Designing a nanobody against a putative quinol monooxygenase

One valine stands out at this site on a putative quinol monooxygenase from Exiguobacterium. Lying in a strand, it offers a binder both a nonpolar side chain and a backbone able to form hydrogen bonds.

Target sequence: MDQFGVLTHYKCTVNDHEALFQVLDELKQLVLEQSECMLYTINVSDKQLDAIFTYEIWSSEAAYQNSLSHELQKFVPLAPSLPVVVVEETNTFRVHM

Starting nanobody: ELQLVESGGGLVQAGGSLTVSCAASGRTLSDFAIGWSRQAPGKERELVAGIQWNGRLYYADSVKGRFTISRDNAKNTLYLQMNSLKPEDTAMYYCAASLPPLGLISSSSANTYWGQGTQVTVSG

Folding the sequences together gives this model.
Amino acid sequence: MDQFGVLTHYKCTVNDHEALFQVLDELKQLVLEQSECMLYTINVSDKQLDAIFTYEIWSSEAAYQNSLSHELQKFVPLAPSLPVVVVEETNTFRVHM
Amino acid sequence: ELQLVESGGGLVQAGGSLTVSCAASGRTLSDFAIGWSRQAPGKERELVAGIQWNGRLYYADSVKGRFTISRDNAKNTLYLQMNSLKPEDTAMYYCAASLPPLGLISSSSANTYWGQGTQVTVSG
Repeated sequence: MDQFGVLTHYKCTVNDHEALFQVLDELKQLVLEQSECMLYTINVSDKQLDAIFTYEIWSSEAAYQNSLSHELQKFVPLAPSLPVVVVEETNTFRVHM
Repeated sequence: ELQLVESGGGLVQAGGSLTVSCAASGRTLSDFAIGWSRQAPGKERELVAGIQWNGRLYYADSVKGRFTISRDNAKNTLYLQMNSLKPEDTAMYYCAASLPPLGLISSSSANTYWGQGTQVTVSG
């Protein structure tokens, strides 16, 4: 069973970074505590000032897909605080172990 | 299964206005982050407008102040009102619905349902 990696590129103006971090921190805690997420990092680019990257490792692709289904329902209470952000790219991969 | 059907494209003179529509069936649009992308011949697809899960609106810089995105939940339909049209707005316009993390609009094709598109041509 290969672990499943996800790299997400968020395009978010610098003025909205703090608000996005707050939401991402809440998602991070949720998935690490209540699902099969094994690693969740939130990374700021030194060269692309409007770019925020998250790197995730999940026990399986199925665990990741199940989490996506539940995230929408769990983030309804957080919706007012979420800034305008575009997901530029989501790359998935098998983790080489 | 979500199905998306665009309509309302056509030929319009520069400076004119046009509204395109996207009718959804099979699923409820309010369950998705939704938006409009466009693709001109020989160019990459461009996200032009979107509605986040939280109701906040995204517009590309090239269309700000000219385009208005809206939805009618009772009709399960997404709209793009385009004013002050320019020849460079000529493109195939696609409706998109996605389930990215946080209910955000995605500019990529991954995890996105697409319609077949409606052509908008701006002359002059």

All structures and outcomes here are computed, and none has been checked by experiment. Numbering runs sequentially along each chain, not by an antibody scheme.

That valine is target V87, whose backbone initially pairs with I105 and S107 in the binder's CDR3 loop. Binder L102 reaches helical residues V23, L24 and L27, while CDR2 lies along target L82 to V86. Each mutant is built on the running best. Replacements are always in the binder, and the residues they touch are the target's.

1. Q52L/I105Y alters both loops. Q52 in CDR2 hydrogen-bonds to the backbone of P83 and V85 and rests on V84, while I105 pairs with V87. The mutant is inferior by the score, so the starting design stays. No reliable pose emerges. Leucine cannot make glutamine's side-chain hydrogen bonds, though the tyrosine may also be responsible.

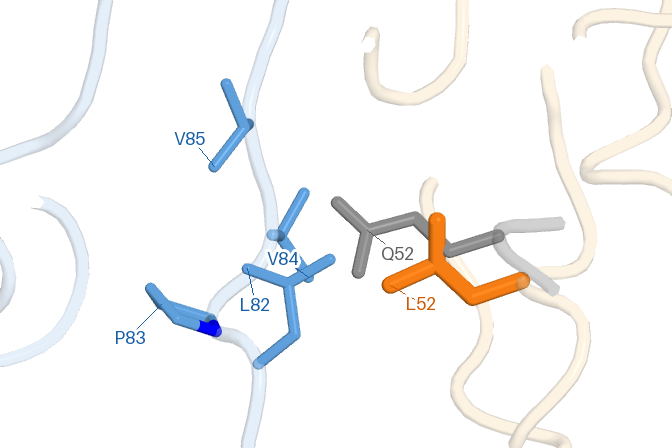
Q52L beside target L82 to V85, with the old side chain gray, the new one orange and target residues blue. Only one of the repeated predictions is pictured each time, with dashes for its possible hydrogen bonds; some don't hold up in repeat predictions, and the text doesn't count them.

2. L104Y/I105Y places two aromatic rings in CDR3, where L104 nestles against Y10, L82, V85 and V87 and I105 pairs with V87. The replacements are predicted to diminish binding and are dropped. The binder cannot be placed with confidence; perhaps tyrosines are too bulky beside the strand.

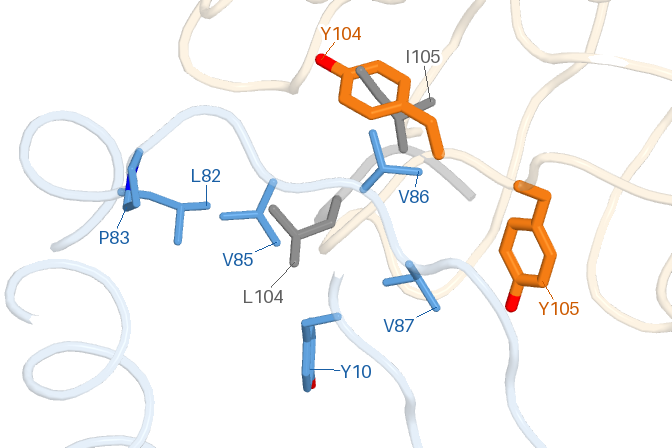
L104Y/I105Y laid onto the earlier pose, near target Y10, L82, V85 and V87.

3. R56L/P100N/I105L changes CDR2's R56, which bonds to the L82 backbone and touches V84, and two CDR3 residues that contact V87. Predicted binding improves, making this the running best. L56 lies on P83 and V84, N100 has no steady partner, and L105 only grazes V85 to V87. Elsewhere, binder P101 gains L27 and N111 gains L68, while L102 loses L82. Leucine plausibly suits the nonpolar P83 and V84 better than arginine, but no replacement can be credited alone.

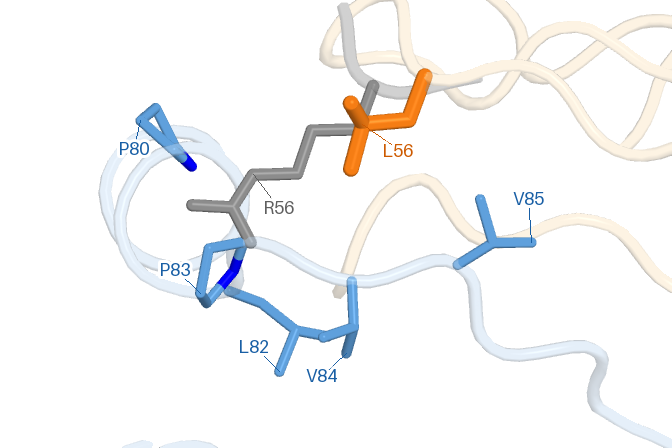
R56L with target L82, P83 and V84.

4. N100G/P101V/S109R falls within CDR3. P101 sits against L27 and F75, whereas N100 and S109 make no lasting contact. By the score this mutant is far inferior, and it is discarded. Its pose is uncertain. Adding glycine while removing proline may leave the loop too flexible.

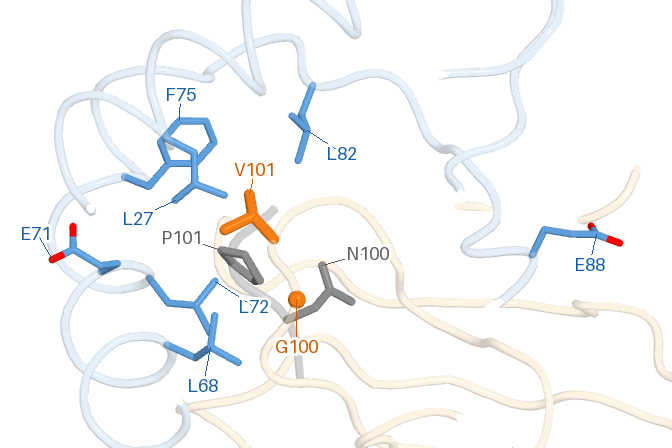
N100G/P101V amid target L27, L68, L72 and F75.

5. P101L/S108N exchanges the proline on L27 and F75, together with the CDR3 serine touching E89. It is predicted to impair binding severely, leaving the running best unchanged. No dependable pose is found. A second loss involving P101 suggests that its rigid ring matters, although neither mutant isolates it.

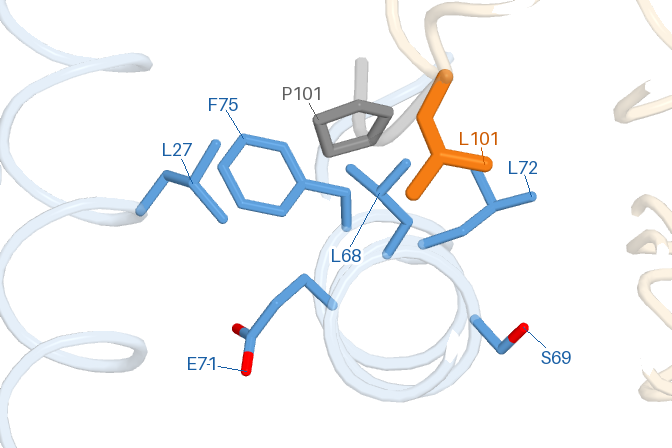
P101L near target L27, L68, L72 and F75.

6. Q52F/L105W enlarges two residues that now touch the target only lightly: Q52 at L82, V84 and V85, and L105 at V85 to V87. Predicted binding diminishes sharply, and the pair is set aside. The model settles on no clear arrangement. Light contact need not mean there is room for a large ring.

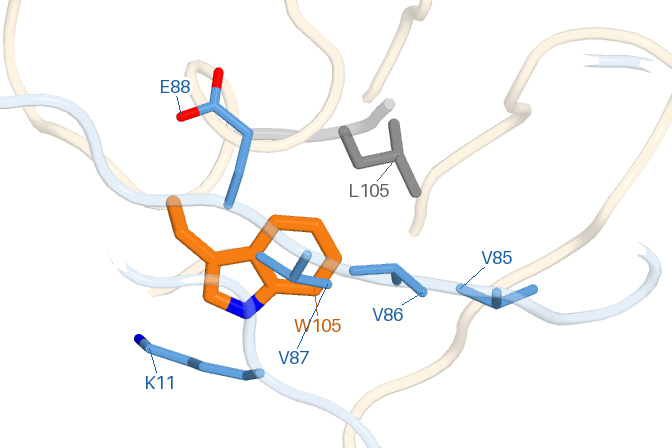
L105W laid onto the earlier pose, beside target K11 and V85 to E88.

7. L56S/S106H replaces the CDR2 leucine on P83 and V84 and a CDR3 serine that brushes V87. The result is inferior by the score and is not kept. The binder shifts: H106 meets L30 and L68, S56 has no stable contact, P101 loses L27, and L104 loses Y10. The histidine's new contacts apparently fail to repay the nonpolar packing lost.

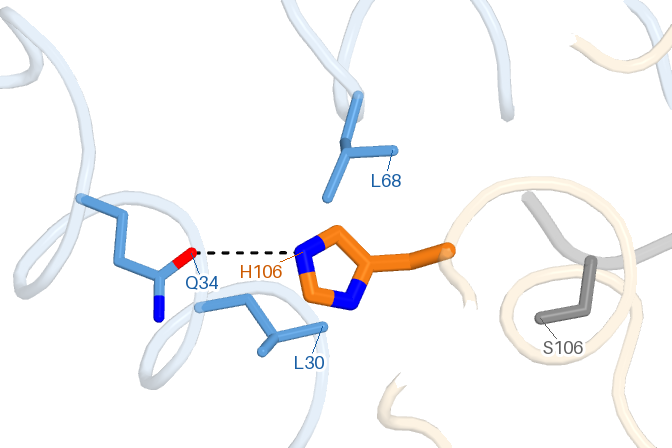
S106H with target L30, Q34 and L68, the old binder laid onto the new pose.

8. W53Q/L102I involves CDR2's W53, which leans on V76, and CDR3's L102, which meets V23, L24 and L27. This mutant is predicted to impair binding greatly, so the running best stands. With no trustworthy pose, the cause is open. Isoleucine branches closer to the backbone than leucine and might fit the helix poorly.

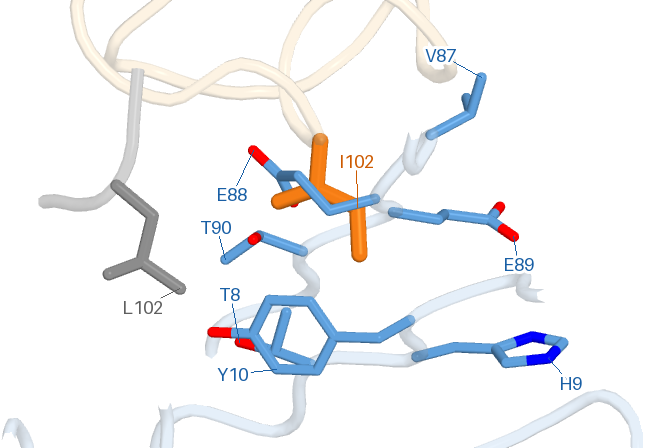
L102I laid onto the earlier pose, with target T8 to Y10 and V87 to T90.

9. Y58D/S106N changes a CDR2 tyrosine that currently lacks a steady contact and the serine skimming V87. It proves far inferior by the score and is dropped. There is no confident placement, and the old contacts do not explain the loss. A charge near the strand's valines could be costly.

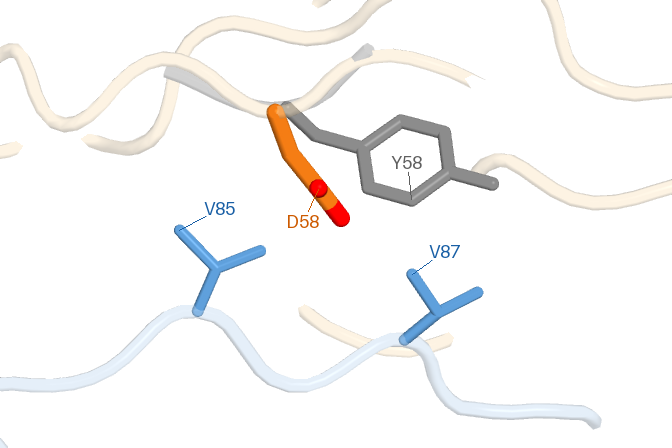
Y58D laid onto the earlier pose, with target V85 and V87.

10. W53R/S98N swaps the tryptophan on V76 and a CDR3 serine with no regular target partner. The pair is predicted to boost binding and joins the running best. R53 still rests on V76, and N98 remains without steady contact. The contacts do not account for the gain, but they suggest that position 53 need not be aromatic.

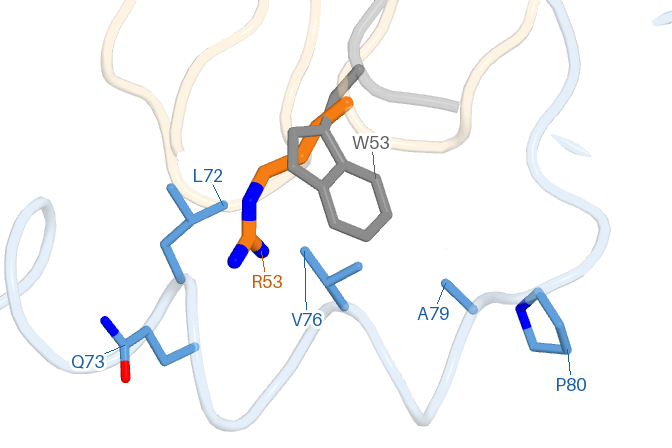
W53R near target L72, Q73, V76 and P80.

11. L104I/S107R acts where CDR3 meets the strand. L104 touches Y10, L82, V85 and V87, and S107 shares a backbone hydrogen bond with V87. Superior by the score, this mutant becomes the running best. I104 retains all those partners except L82. R107 keeps the backbone bond, lies along V86 and E88, and forms a salt bridge with E88, while binder L99 gains a backbone hydrogen bond to Q73. The charge pair is an appealing explanation, though isoleucine's preference for extended backbones may also help.

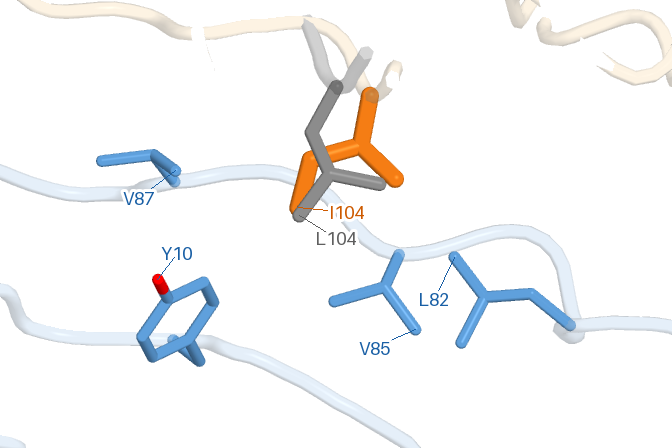
L104I among target Y10, L82, V85 and V87.

12. Q52I/L102V introduces two beta-branched side chains. In the running best, Q52 bonds to the P83 and V85 backbone and touches V84, and L102 contacts Y10, L24 and L27. Binding is predicted to diminish greatly, and neither replacement is retained. The pose is unresolved. Isoleucine lacks glutamine's amide and valine lacks leucine's reach, so either could be at fault.

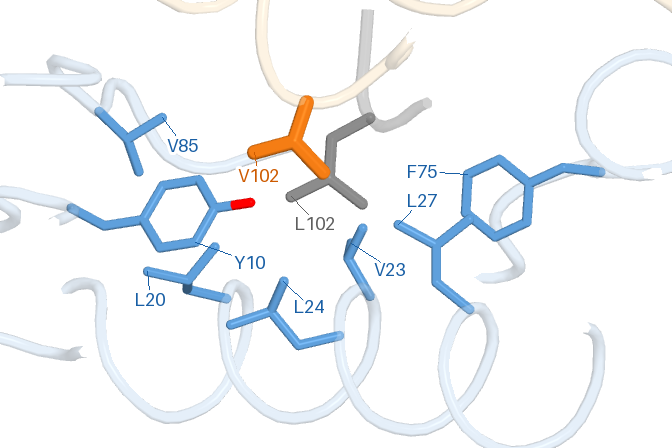
L102V with target Y10, V23, L24 and L27.

13. L99Q/I104L changes CDR3's L99, which touches L68 and bonds through its backbone to Q73, and I104, which meets Y10, V85 and V87. The mutant is far inferior by the score and goes no further. Q99 merely skims L68, S69 and Q73, whereas L104 keeps its partners and regains L82. Lost packing at 99 seems the likelier cause, although the return to leucine at 104 may contribute.

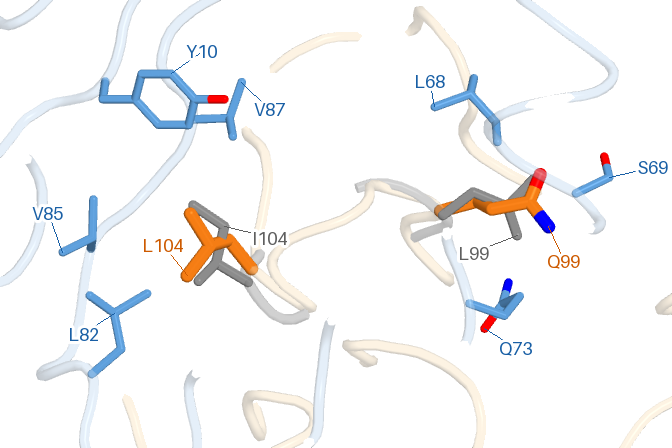
L99Q/I104L with target Y10, L68, Q73, L82, V85 and V87.

14. L105F/R107L replaces both residues now paired with the V87 backbone; R107 also touches V86 and forms the salt bridge to E88. Predicted binding is badly impaired, so the running best holds. F105 and L107 only graze V87, binder L56 loses V84, and L99 loses its bond to Q73. Leucine cannot pair with a charge, and the new side chains seem to disturb the backbone alignment too.

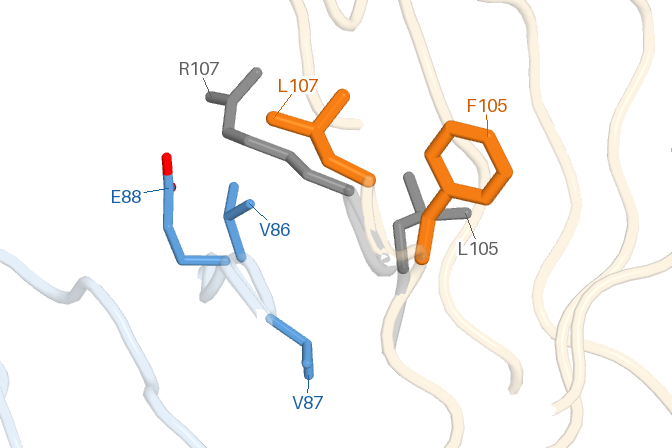
L105F/R107L beside target V86, V87 and E88.

15. N54S/Y58Q shrinks two CDR2 residues: N54, which bonds to the L82 backbone, and Y58, which now covers V84 and V86. The score marks it as far inferior, and it is discarded. S54 scarcely reaches L82, and Q58 keeps only V84. Binder N100 gains a hydrogen bond to Y10, but L56 loses P83 and R107 loses V86. The smaller side chains probably cover the strand less well.

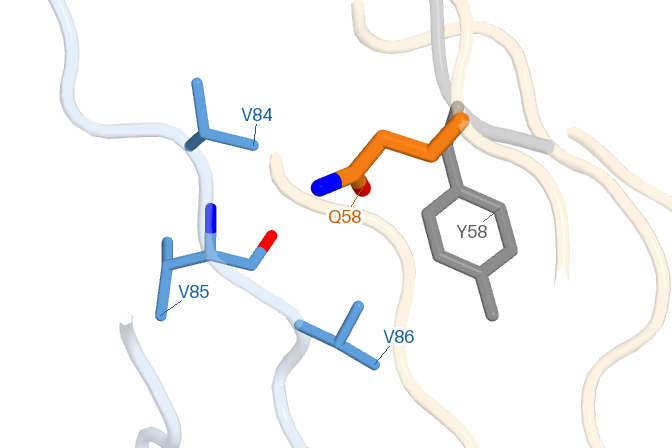
Y58Q beside target V84, V85 and V86.

16. I104L/S108G alters the isoleucine against Y10, V85 and V87 and the serine against E89. It is predicted to diminish binding steeply and is not carried forward. No reliable pose results. Glycine may loosen the loop, and this second loss with I104L hints that isoleucine fits better.

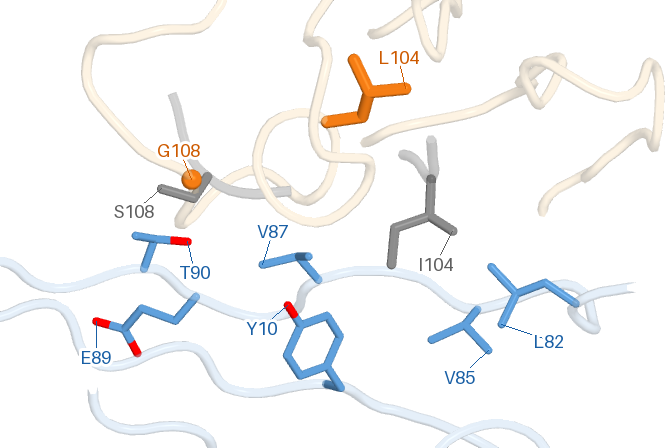
I104L/S108G laid onto the earlier pose, with target Y10, V85, V87 and E89.

The best design overall is mutant 11, which carries W53R/R56L/S98N/P100N/L104I/I105L/S107R. It is far superior to the start by the score, and its interface is predicted with confidence.

Final nanobody: ELQLVESGGGLVQAGGSLTVSCAASGRTLSDFAIGWSRQAPGKERELVAGIQRNGLLYYADSVKGRFTISRDNAKNTLYLQMNSLKPEDTAMYYCAANLNPLGILSRSSANTYWGQGTQVTVSG

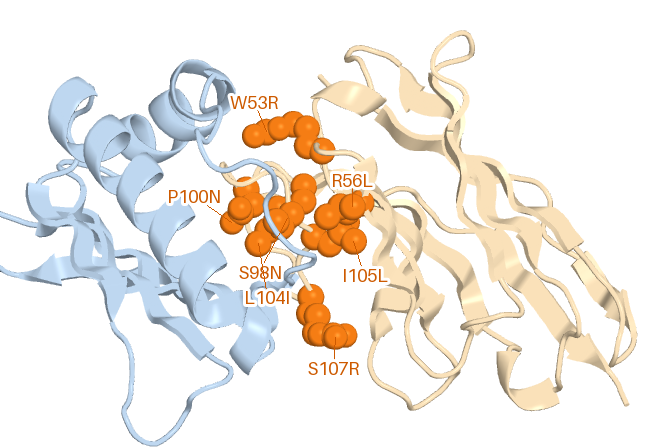
The final complex, with the target pale blue, the binder pale orange and side chains that differ from the start as orange spheres.

The predictions favor a binder that pairs with the target's strand and covers the nonpolar surface around it. In CDR3, that means L105 and R107 bonding to the V87 backbone, with the arginine also reaching E88, and isoleucine at 104 against Y10, V85 and V87. Toward the helices, they favor leucine at 99 on L68, proline at 101 among L27, L68 and L72, and leucine at 102 on L24 and L27. In CDR2, they favor amides at 52 and 54 for the backbone of L82, P83 and V85, with leucine at 56 and tyrosine at 58 covering P83, V84 and V86.

Because replacements always come in groups, each preference is an inference. Within that limit, the predictions argue against aromatic rings at 104 or 105, beta-branching at 102, nonpolar residues at 52, loss of the proline at 101, and serine, glutamine or aspartate in place of the packing side chains at 56, 58 and 99.